Mutations in an antibody Fv directed at a HIT family protein

The target is a HIT family protein from Propionibacteriaceae: MSCVFCSIAEGGIPADVVARDQTGLAFLDLHPKQPGHTLVIPREHVRDLGDGAAAFARIAPLVTSTVARLKAKLGASGIKLVVNSGAEAGQEVFHLHVHLVPFYGQSEKPADREAVVGLLCGDA

The starting Fv, with heavy (HC) and light (LC) chains each numbered sequentially: VH: EVQLVESGPALVKPTQTLTLTCSFSGFSVTSRYFFLSWIRQPPGKALEWLALIGYYYNSDYITYSSSLKTRLTISKDTSKSQVVLTMTNMDPVDTATYYCARLLILFIAPSFYFDLWGRGTLVTVSS VL: QPVLTQPPSASGTPGQRVTISCSGSSSNIGRSGVSWYQQVPGTAPKLLIYGNNNRPSGVPDRFSGSKSATSASLAISGLQSEDEADYYCAAVDLTSGIISVFGGGTKLTVL

A model of the two together, with the target as the first chain:
Amino acid sequence: MSCVFCSIAEGGIPADVVARDQTGLAFLDLHPKQPGHTLVIPREHVRDLGDGAAAFARIAPLVTSTVARLKAKLGASGIKLVVNSGAEAGQEVFHLHVHLVPFYGQSEKPADREAVVGLLCGDA
Amino acid sequence: EVQLVESGPALVKPTQTLTLTCSFSGFSVTSRYFFLSWIRQPPGKALEWLALIGYYYNSDYITYSSSLKTRLTISKDTSKSQVVLTMTNMDPVDTATYYCARLLILFIAPSFYFDLWGRGTLVTVSS
Amino acid sequence: QPVLTQPPSASGTPGQRVTISCSGSSSNIGRSGVSWYQQVPGTAPKLLIYGNNNRPSGVPDRFSGSKSATSASLAISGLQSEDEADYYCAAVDLTSGIISVFGGGTKLTVL
Repeated sequence: MSCVFCSIAEGGIPADVVARDQTGLAFLDLHPKQPGHTLVIPREHVRDLGDGAAAFARIAPLVTSTVARLKAKLGASGIKLVVNSGAEAGQEVFHLHVHLVPFYGQSEKPADREAVVGLLCGDA
Repeated sequence: EVQLVESGPALVKPTQTLTLTCSFSGFSVTSRYFFLSWIRQPPGKALEWLALIGYYYNSDYITYSSSLKTRLTISKDTSKSQVVLTMTNMDPVDTATYYCARLLILFIAPSFYFDLWGRGTLVTVSS
Repeated sequence: QPVLTQPPSASGTPGQRVTISCSGSSSNIGRSGVSWYQQVPGTAPKLLIYGNNNRPSGVPDRFSGSKSATSASLAISGLQSEDEADYYCAAVDLTSGIISVFGGGTKLTVL
């Protein structure tokens, strides 16, 4: 069954991938709230946090390693995690996703998306 | 300030290869979410999507219309800010206005839309 | 045959509300949303609605969009003579990547 995030996980839609493993994929949001705003999804299509408790548990290592990568590579001092579960909470894509929103405090933010991609998305 | 301009021959003979160029300014083909498509419209008929090219994670992303993919090649020349479409074995039914258009993507609300279109270039295929 | 289905024509008188339908599938409208384009004869298409119901700057608020599971509708309220044009819906079919699909177009006549 195809959804936008399923298609990203399968490689059918290009995304700037920050990290991946066999359970999930972390990629940059196209309209970031802060430089480095990342989405982490399970590869399995589960609707939301309630339906996706097992999948959420399986991607937790990817979430925490991605948080560490954002802090190390971008110089973020804090990362906010947000899961909007259900339409009333603002969920618009019904494939479980965890927002990772970086905060920099007094540190200098990456200047633009190209800088973020250069720091996070590969050296090749 | 962002613009797309199509160029190519106005007349092509049957069996020849058509080469169309889309020249653009105000954005870069090295932007990771920059996509360009070719779309054609035969006189008095509907729009038909042909191909898409973009830049994605240090490689090109390319898709083609399934019915025409054996005849189409899309490429980019980053040094000239151009995208090039070739279409082999032209036939009178391929007479159309050919448009270059930019596709934008939003993941969260998901939407895919052509926000910028060139004026189009008419290609007539005739003996 | 266009992948998305639109009525070939529609008509209304000035001041009326007209709707134009667009039928697709779960692999296109159901996943990617819909966009609408206005084409005045002899000109390039122009973006009218994106993301089902959003208007870009410069499009009057009498143009609106809506979507159900696999179909969409464009509504034009307060119809004006300059609204006479062709209207196309578009989506992306996500079966094999980013593959854009268009409706066959609807010729709107203002009587």

All structures and outcomes here are computed predictions rather than laboratory measurements.

Round 1. The mutations are HC isoleucine 108 to threonine, against target Leu39, and LC leucine 94 to isoleucine, against target Val4 and Ile13. In this binder, the pair boosts predicted binding and is kept. HC Thr108 still meets target Leu39, and LC Ile94 adds target Cys3. That wider packing may help, although neither mutation is tested alone.

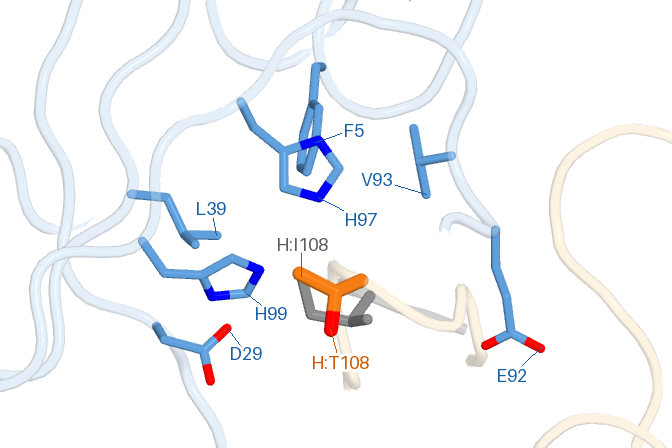
HC isoleucine 108 to threonine, with the old side chain gray, the new one orange, and target residues including Leu39, His97 and His99 blue. Here and below, any dashes link polar atoms that lie close in one sampled model; the discussion ignores those that don't recur across predictions.

Round 2. HC leucine 36 to valine shortens a CDR-H1 residue with no persistent target contact. It makes modelled binding stronger and joins the parent sequence. HC Val36 also stays off the target, so contacts do not explain the gain.

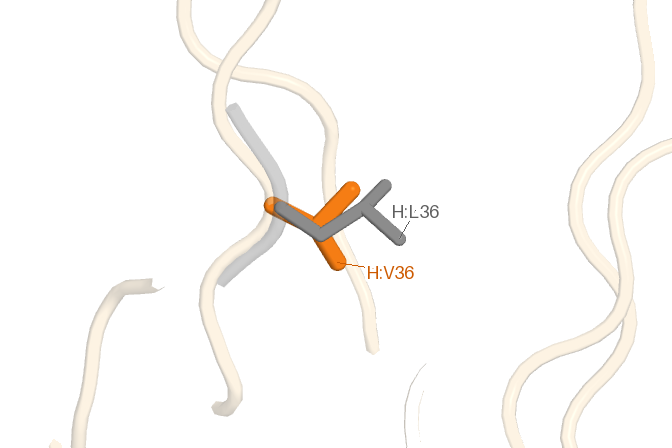
HC leucine 36 to valine, with no target residue near enough to draw.

Round 3. HC proline 110 to phenylalanine replaces a CDR-H3 residue resting on target Val4 and Val93. Of the two sequences, the parent is by far the better predicted binder and is retained. The variant cannot be placed reliably on the target; the aromatic ring is plausibly too bulky here.

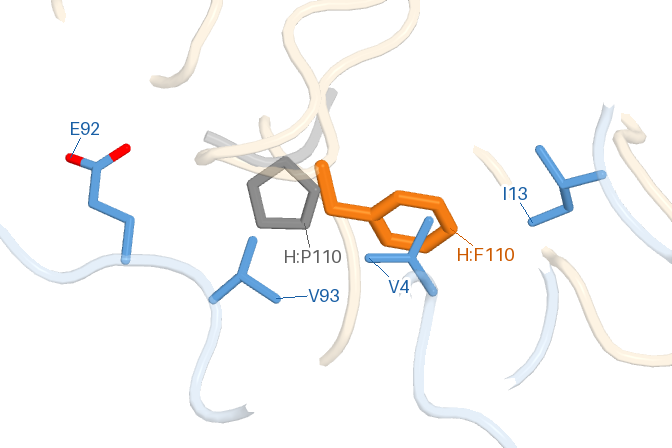
HC proline 110 to phenylalanine, with target Val4, Ile13, Glu92 and Val93.

Round 4. HC alanine 109 to serine, which alters a residue grazing target Glu92 and Val93, accompanies LC glycine 33 to alanine, at a position without lasting contact. The pair sharply reduces predicted binding and is discarded. No dependable binding mode emerges, leaving the cause unresolved.

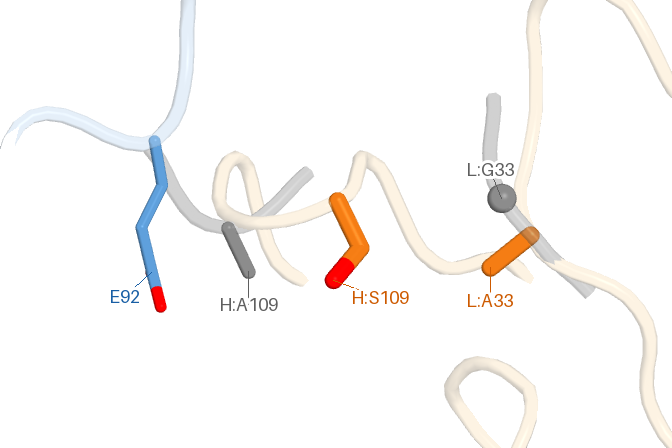
HC alanine 109 to serine and LC glycine 33 to alanine, with target Glu92.

Round 5. The mutations are HC phenylalanine 35 to tyrosine, against target Pro14, and HC leucine 104 to tyrosine, at a position lacking stable contact. They make expected binding much weaker and are dropped. The modelled complex is too uncertain to show whether either larger, more polar side chain interferes.

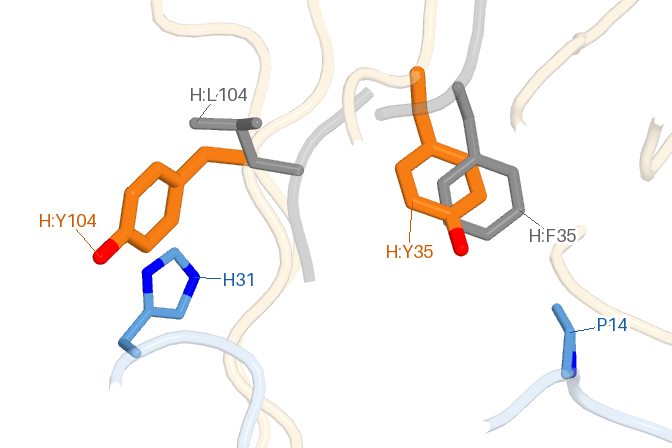
HC phenylalanine 35 to tyrosine and leucine 104 to tyrosine, with target Pro14 and His31.

Round 6. The HC mutations are tyrosine 57 to arginine, leucine 106 to lysine and proline 110 to alanine. HC Tyr57 covers target Pro14, Ala15 and Asp16, hydrogen-bonding to the Ala15 backbone. HC Leu106 touches target His31, and HC Pro110 touches target Val4 and Val93. The variant is a far better predicted binder than the parent sequence and replaces it. HC Arg57 only brushes target Cys121, HC Lys106 keeps target His31, and HC Ala110 keeps target Val4. HC Ile105 gains a backbone hydrogen bond to target His31, while HC Phe112 loses target Ile13. Removing proline's constraint without adding bulk may let CDR-H3 settle better, but no single mutation can be credited.

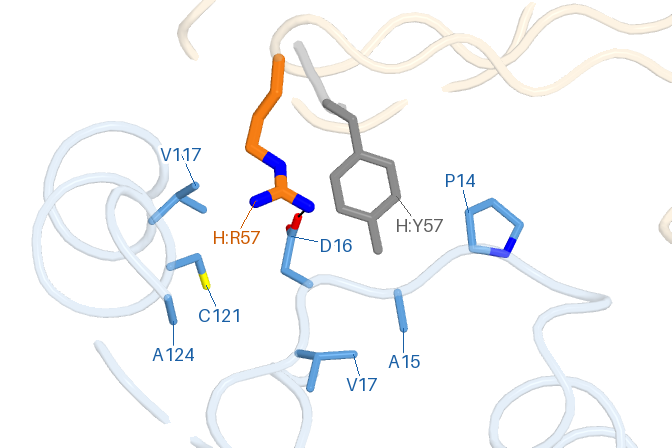
HC tyrosine 57 to arginine, with target residues including Pro14, Ala15, Asp16 and Cys121.

Round 7. HC tyrosine 33 to valine removes a side chain that hydrogen-bonds to the target Pro14 backbone and lies against target Leu30 and Arg113. It does not appreciably alter predicted binding and is not adopted. HC Val33 retains only target Arg113, suggesting that the hydrogen bond contributes little overall.

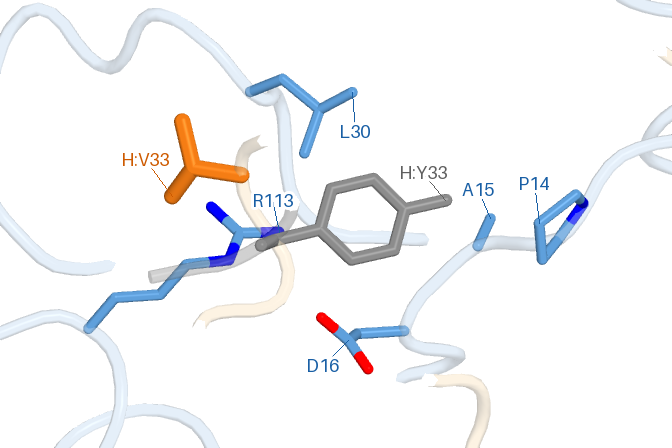
HC tyrosine 33 to valine, with target residues including Pro14, Leu30 and Arg113.

Round 8. HC tyrosine 33 to valine returns alongside HC phenylalanine 35 to tyrosine, HC isoleucine 105 to valine and LC serine 96 to glycine. The outgoing HC residues together engage target Pro14, Leu30, His31 and Arg113; LC Ser96 has no regular partner. The set makes predicted binding stronger and is carried forward. HC Val33 meets target Leu30 and Arg113 without the Pro14 bond, HC Tyr35 rests on target Pro14, and HC Val105 preserves the packing on target Leu30 and the His31 bond. LC Gly96 remains unengaged. These contacts leave the gain unexplained, but HC Tyr35, dropped in round 5, is evidently tolerated here.

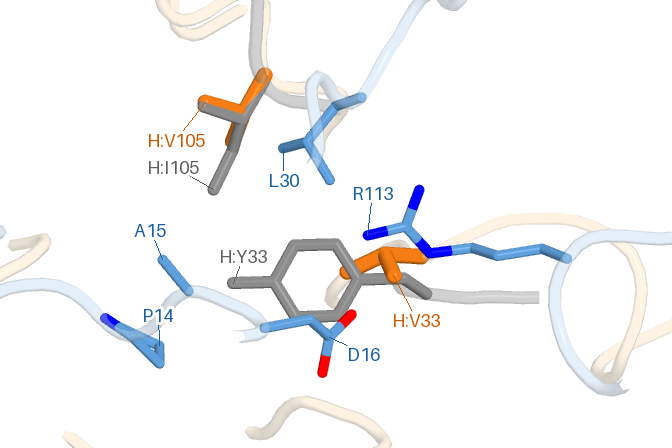
HC tyrosine 33 to valine and isoleucine 105 to valine, with target residues including Pro14, Leu30 and Arg113.

Round 9. HC leucine 104 to tyrosine is paired with HC alanine 109 to serine. The leucine has no consistent contact, and the alanine skims target Glu92 and Val93. Of the two sequences, the parent is the better predicted binder and stays. HC Tyr104 hydrogen-bonds to target His31, and HC Ser109 lies against target Glu92. HC Arg32 forms a salt bridge with target Asp16 but approaches the like-charged target Arg113. That repulsion, with lost packing by HC Val33 on target Arg113 and HC Tyr35 on target Pro14, may outweigh the new bonds.

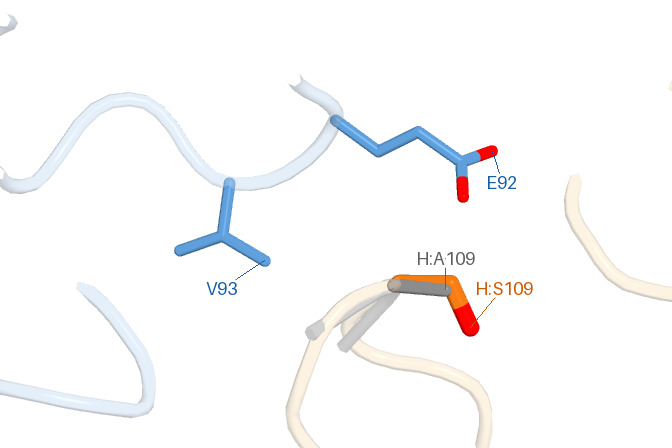
HC alanine 109 to serine, with target Glu92 and Val93.

Round 10. The HC mutations are valine 33 to glutamine (against target Leu30 and Arg113), arginine 57 to alanine (grazing target Val117), threonine 108 to leucine (against target Leu39) and phenylalanine 112 to methionine (against target Val4). Together they greatly reduce computed binding and are rejected. HC Gln33 hydrogen-bonds to the target Leu30 backbone and HC Leu108 adds target Asp29 and His99, while HC Ala57 is disengaged and HC Met112 makes only glancing contact. Despite other gains, HC Tyr35, Tyr61 and Phe107 lose target Pro14, Gly12 and Phe5, respectively. The new contacts probably fail to compensate for the established ones.

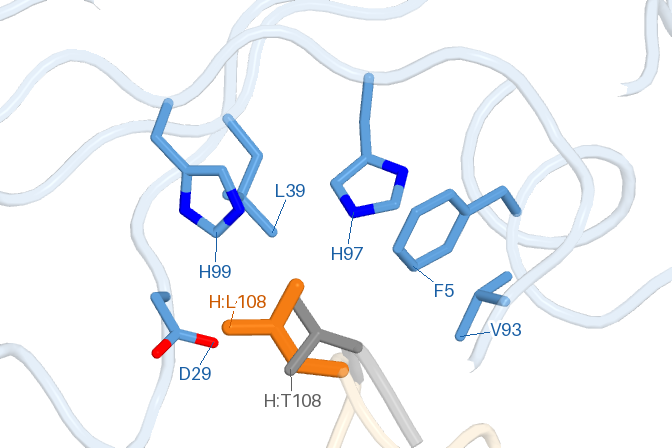
HC threonine 108 to leucine, with target residues including Asp29, Leu39 and His99.

Round 11. The mutations are HC tyrosine 61 to asparagine, HC phenylalanine 112 to tyrosine, LC glycine 97 to alanine and LC isoleucine 98 to arginine. HC Tyr61 bonds to the target Gly12 backbone and covers Pro14, HC Phe112 meets target Val4, LC Gly97 skims target Gly12 and Ile13, and LC Ile98 rests on target Ile13. The set makes predicted binding far weaker and is discarded. No trustworthy arrangement results; added polarity and charge may suit this hydrophobic patch poorly.

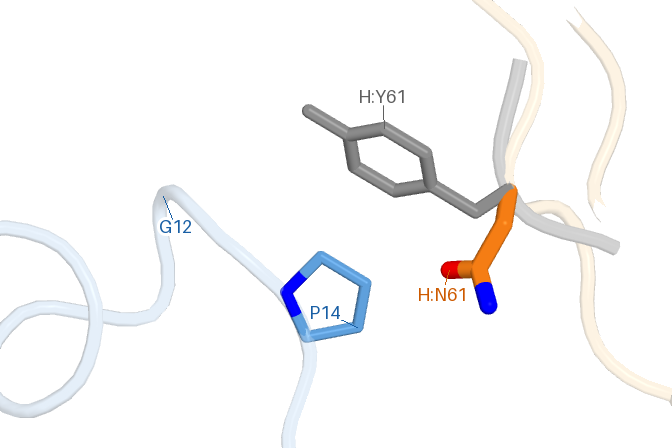
HC tyrosine 61 to asparagine, overlaid on the parent's pose, with target Gly12 and Pro14.

Round 12. HC valine 33 to aspartate, HC arginine 57 to valine and HC phenylalanine 107 to methionine accompany LC arginine 31 to tyrosine. HC Val33 and Arg57 start as in round 10. HC Phe107 nests among target Phe5, Ile8, Ala15, Phe27 and Leu30, and LC Arg31 hydrogen-bonds to the target Ser2 backbone. The parent sequence remains the better predicted binder by a wide margin. The variant's placement is uncertain; losing the nested ring or putting charge beside target Leu30 could each contribute.

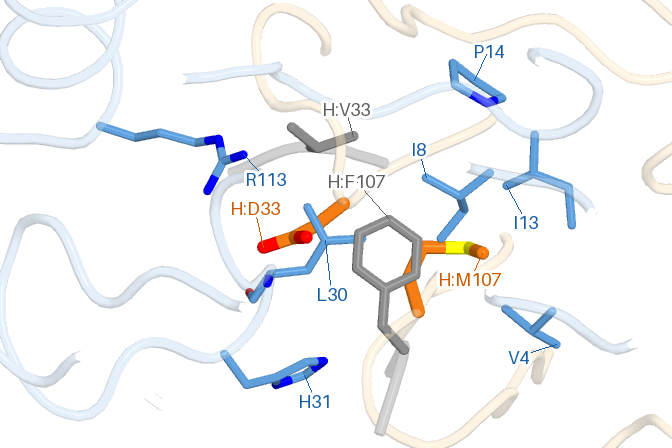
HC phenylalanine 107 to methionine and valine 33 to aspartate, overlaid on the parent's pose, with target residues including Ile8, Leu30 and Arg113.

Round 13. The mutations are HC threonine 30 to glycine (grazing target Glu114), HC phenylalanine 112 to leucine (against target Val4) and LC arginine 31 to lysine (bonded to target Ser2). They strongly reduce modelled binding and are dropped. Target Glu114 gains a backbone hydrogen bond with HC Gly30 and a salt bridge with HC Arg57. However, HC Leu112 disengages, and LC Lys31 touches target Ser2 without bonding. Both shorter side chains may lack the reach to hold the target's N-terminus.

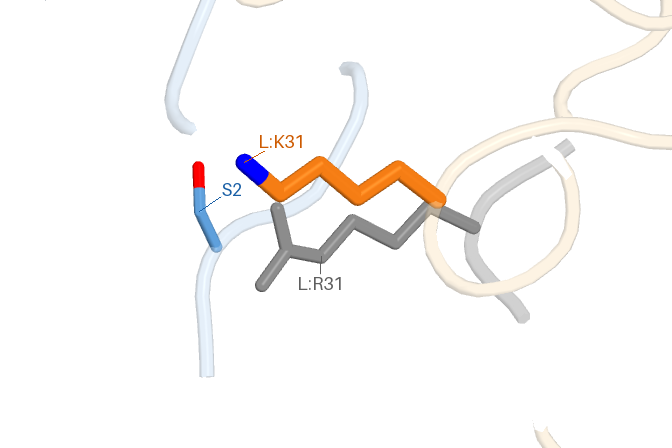
LC arginine 31 to lysine, with target Ser2.

Round 14. HC tyrosine 35 to lysine and HC tyrosine 61 to isoleucine replace rings on target Pro14, while LC isoleucine 94 to alanine trims a residue spanning target Cys3, Val4 and Ile13. They make expected binding much weaker and are not kept. HC Lys35 leaves target Pro14, HC Ile61 keeps it but loses the Gly12 bond, and LC Ala94 reaches only target Ile13, which LC Ile98 releases. Reduced hydrophobic coverage likely outweighs polar gains elsewhere, including a salt bridge between HC Arg32 and target Glu114.

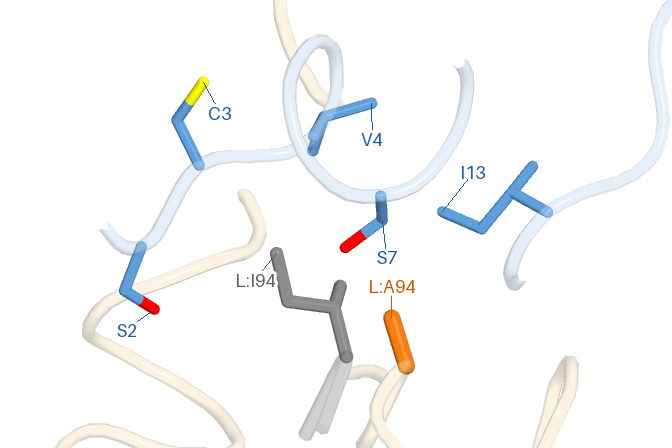
LC isoleucine 94 to alanine, with target residues including Cys3, Val4 and Ile13.

Round 15. HC alanine 109 to serine, beside target Glu92 and Val93, is made alone. Neither sequence is clearly the better predicted binder, so the parent stays. HC Ser109 rests on target Glu92, apparently at little cost. This points toward LC Ala33 in round 4, tentatively because the parent differs, and HC Tyr104 in round 9.

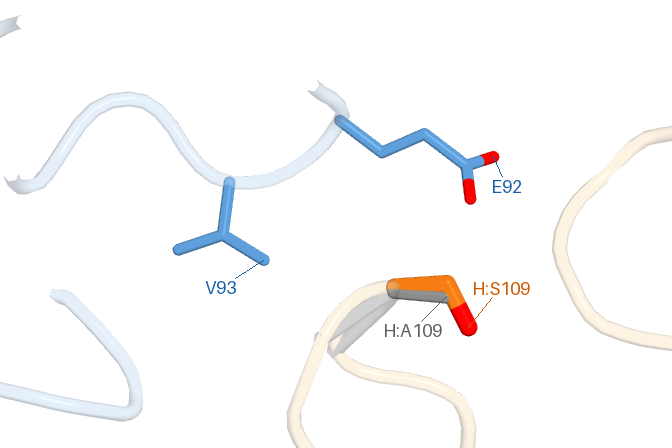
HC alanine 109 to serine, with target Glu92 and Val93.

The best design comes from round 8, with a confidently modelled interface and far better predicted binding than the start: VH: EVQLVESGPALVKPTQTLTLTCSFSGFSVTSRVFYVSWIRQPPGKALEWLALIGYYRNSDYITYSSSLKTRLTISKDTSKSQVVLTMTNMDPVDTATYYCARLLVKFTAASFYFDLWGRGTLVTVSS VL: QPVLTQPPSASGTPGQRVTISCSGSSSNIGRSGVSWYQQVPGTAPKLLIYGNNNRPSGVPDRFSGSKSATSASLAISGLQSEDEADYYCAAVDITGGIISVFGGGTKLTVL

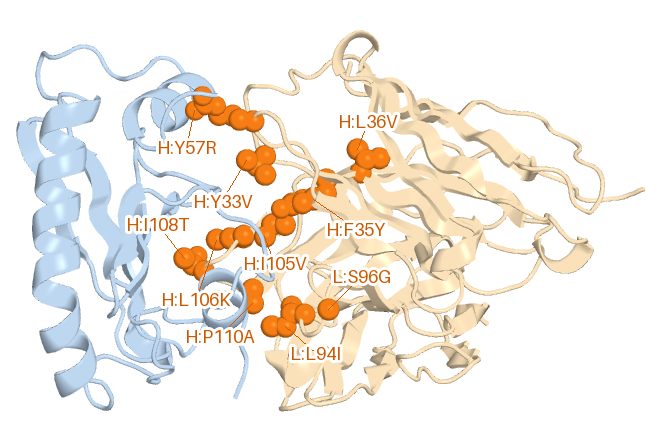
The final complex, with the target pale blue, the binder pale orange and mutated side chains as orange spheres.

The predictions favor hydrophobic coverage of this target. An aromatic HC Phe107 occupies the target cluster around Phe5, Ile8 and Phe27, while HC Tyr35 and Tyr61 cover target Pro14. HC Phe112, LC Ile94 and LC Ile98 cover the target Val4 and Ile13 patch, and compact HC Val33 and Val105 suffice against target Leu30. Hydrogen bonds link HC Tyr61 and LC Arg31 to the target backbone, and the HC Val105 backbone to target His31. Small side chains suit HC positions 108 to 110. The predictions disfavor bulk at HC 110, probably tyrosine at HC 104, and combinations that shrink these hydrophobic contacts or make them polar, even when salt bridges appear elsewhere.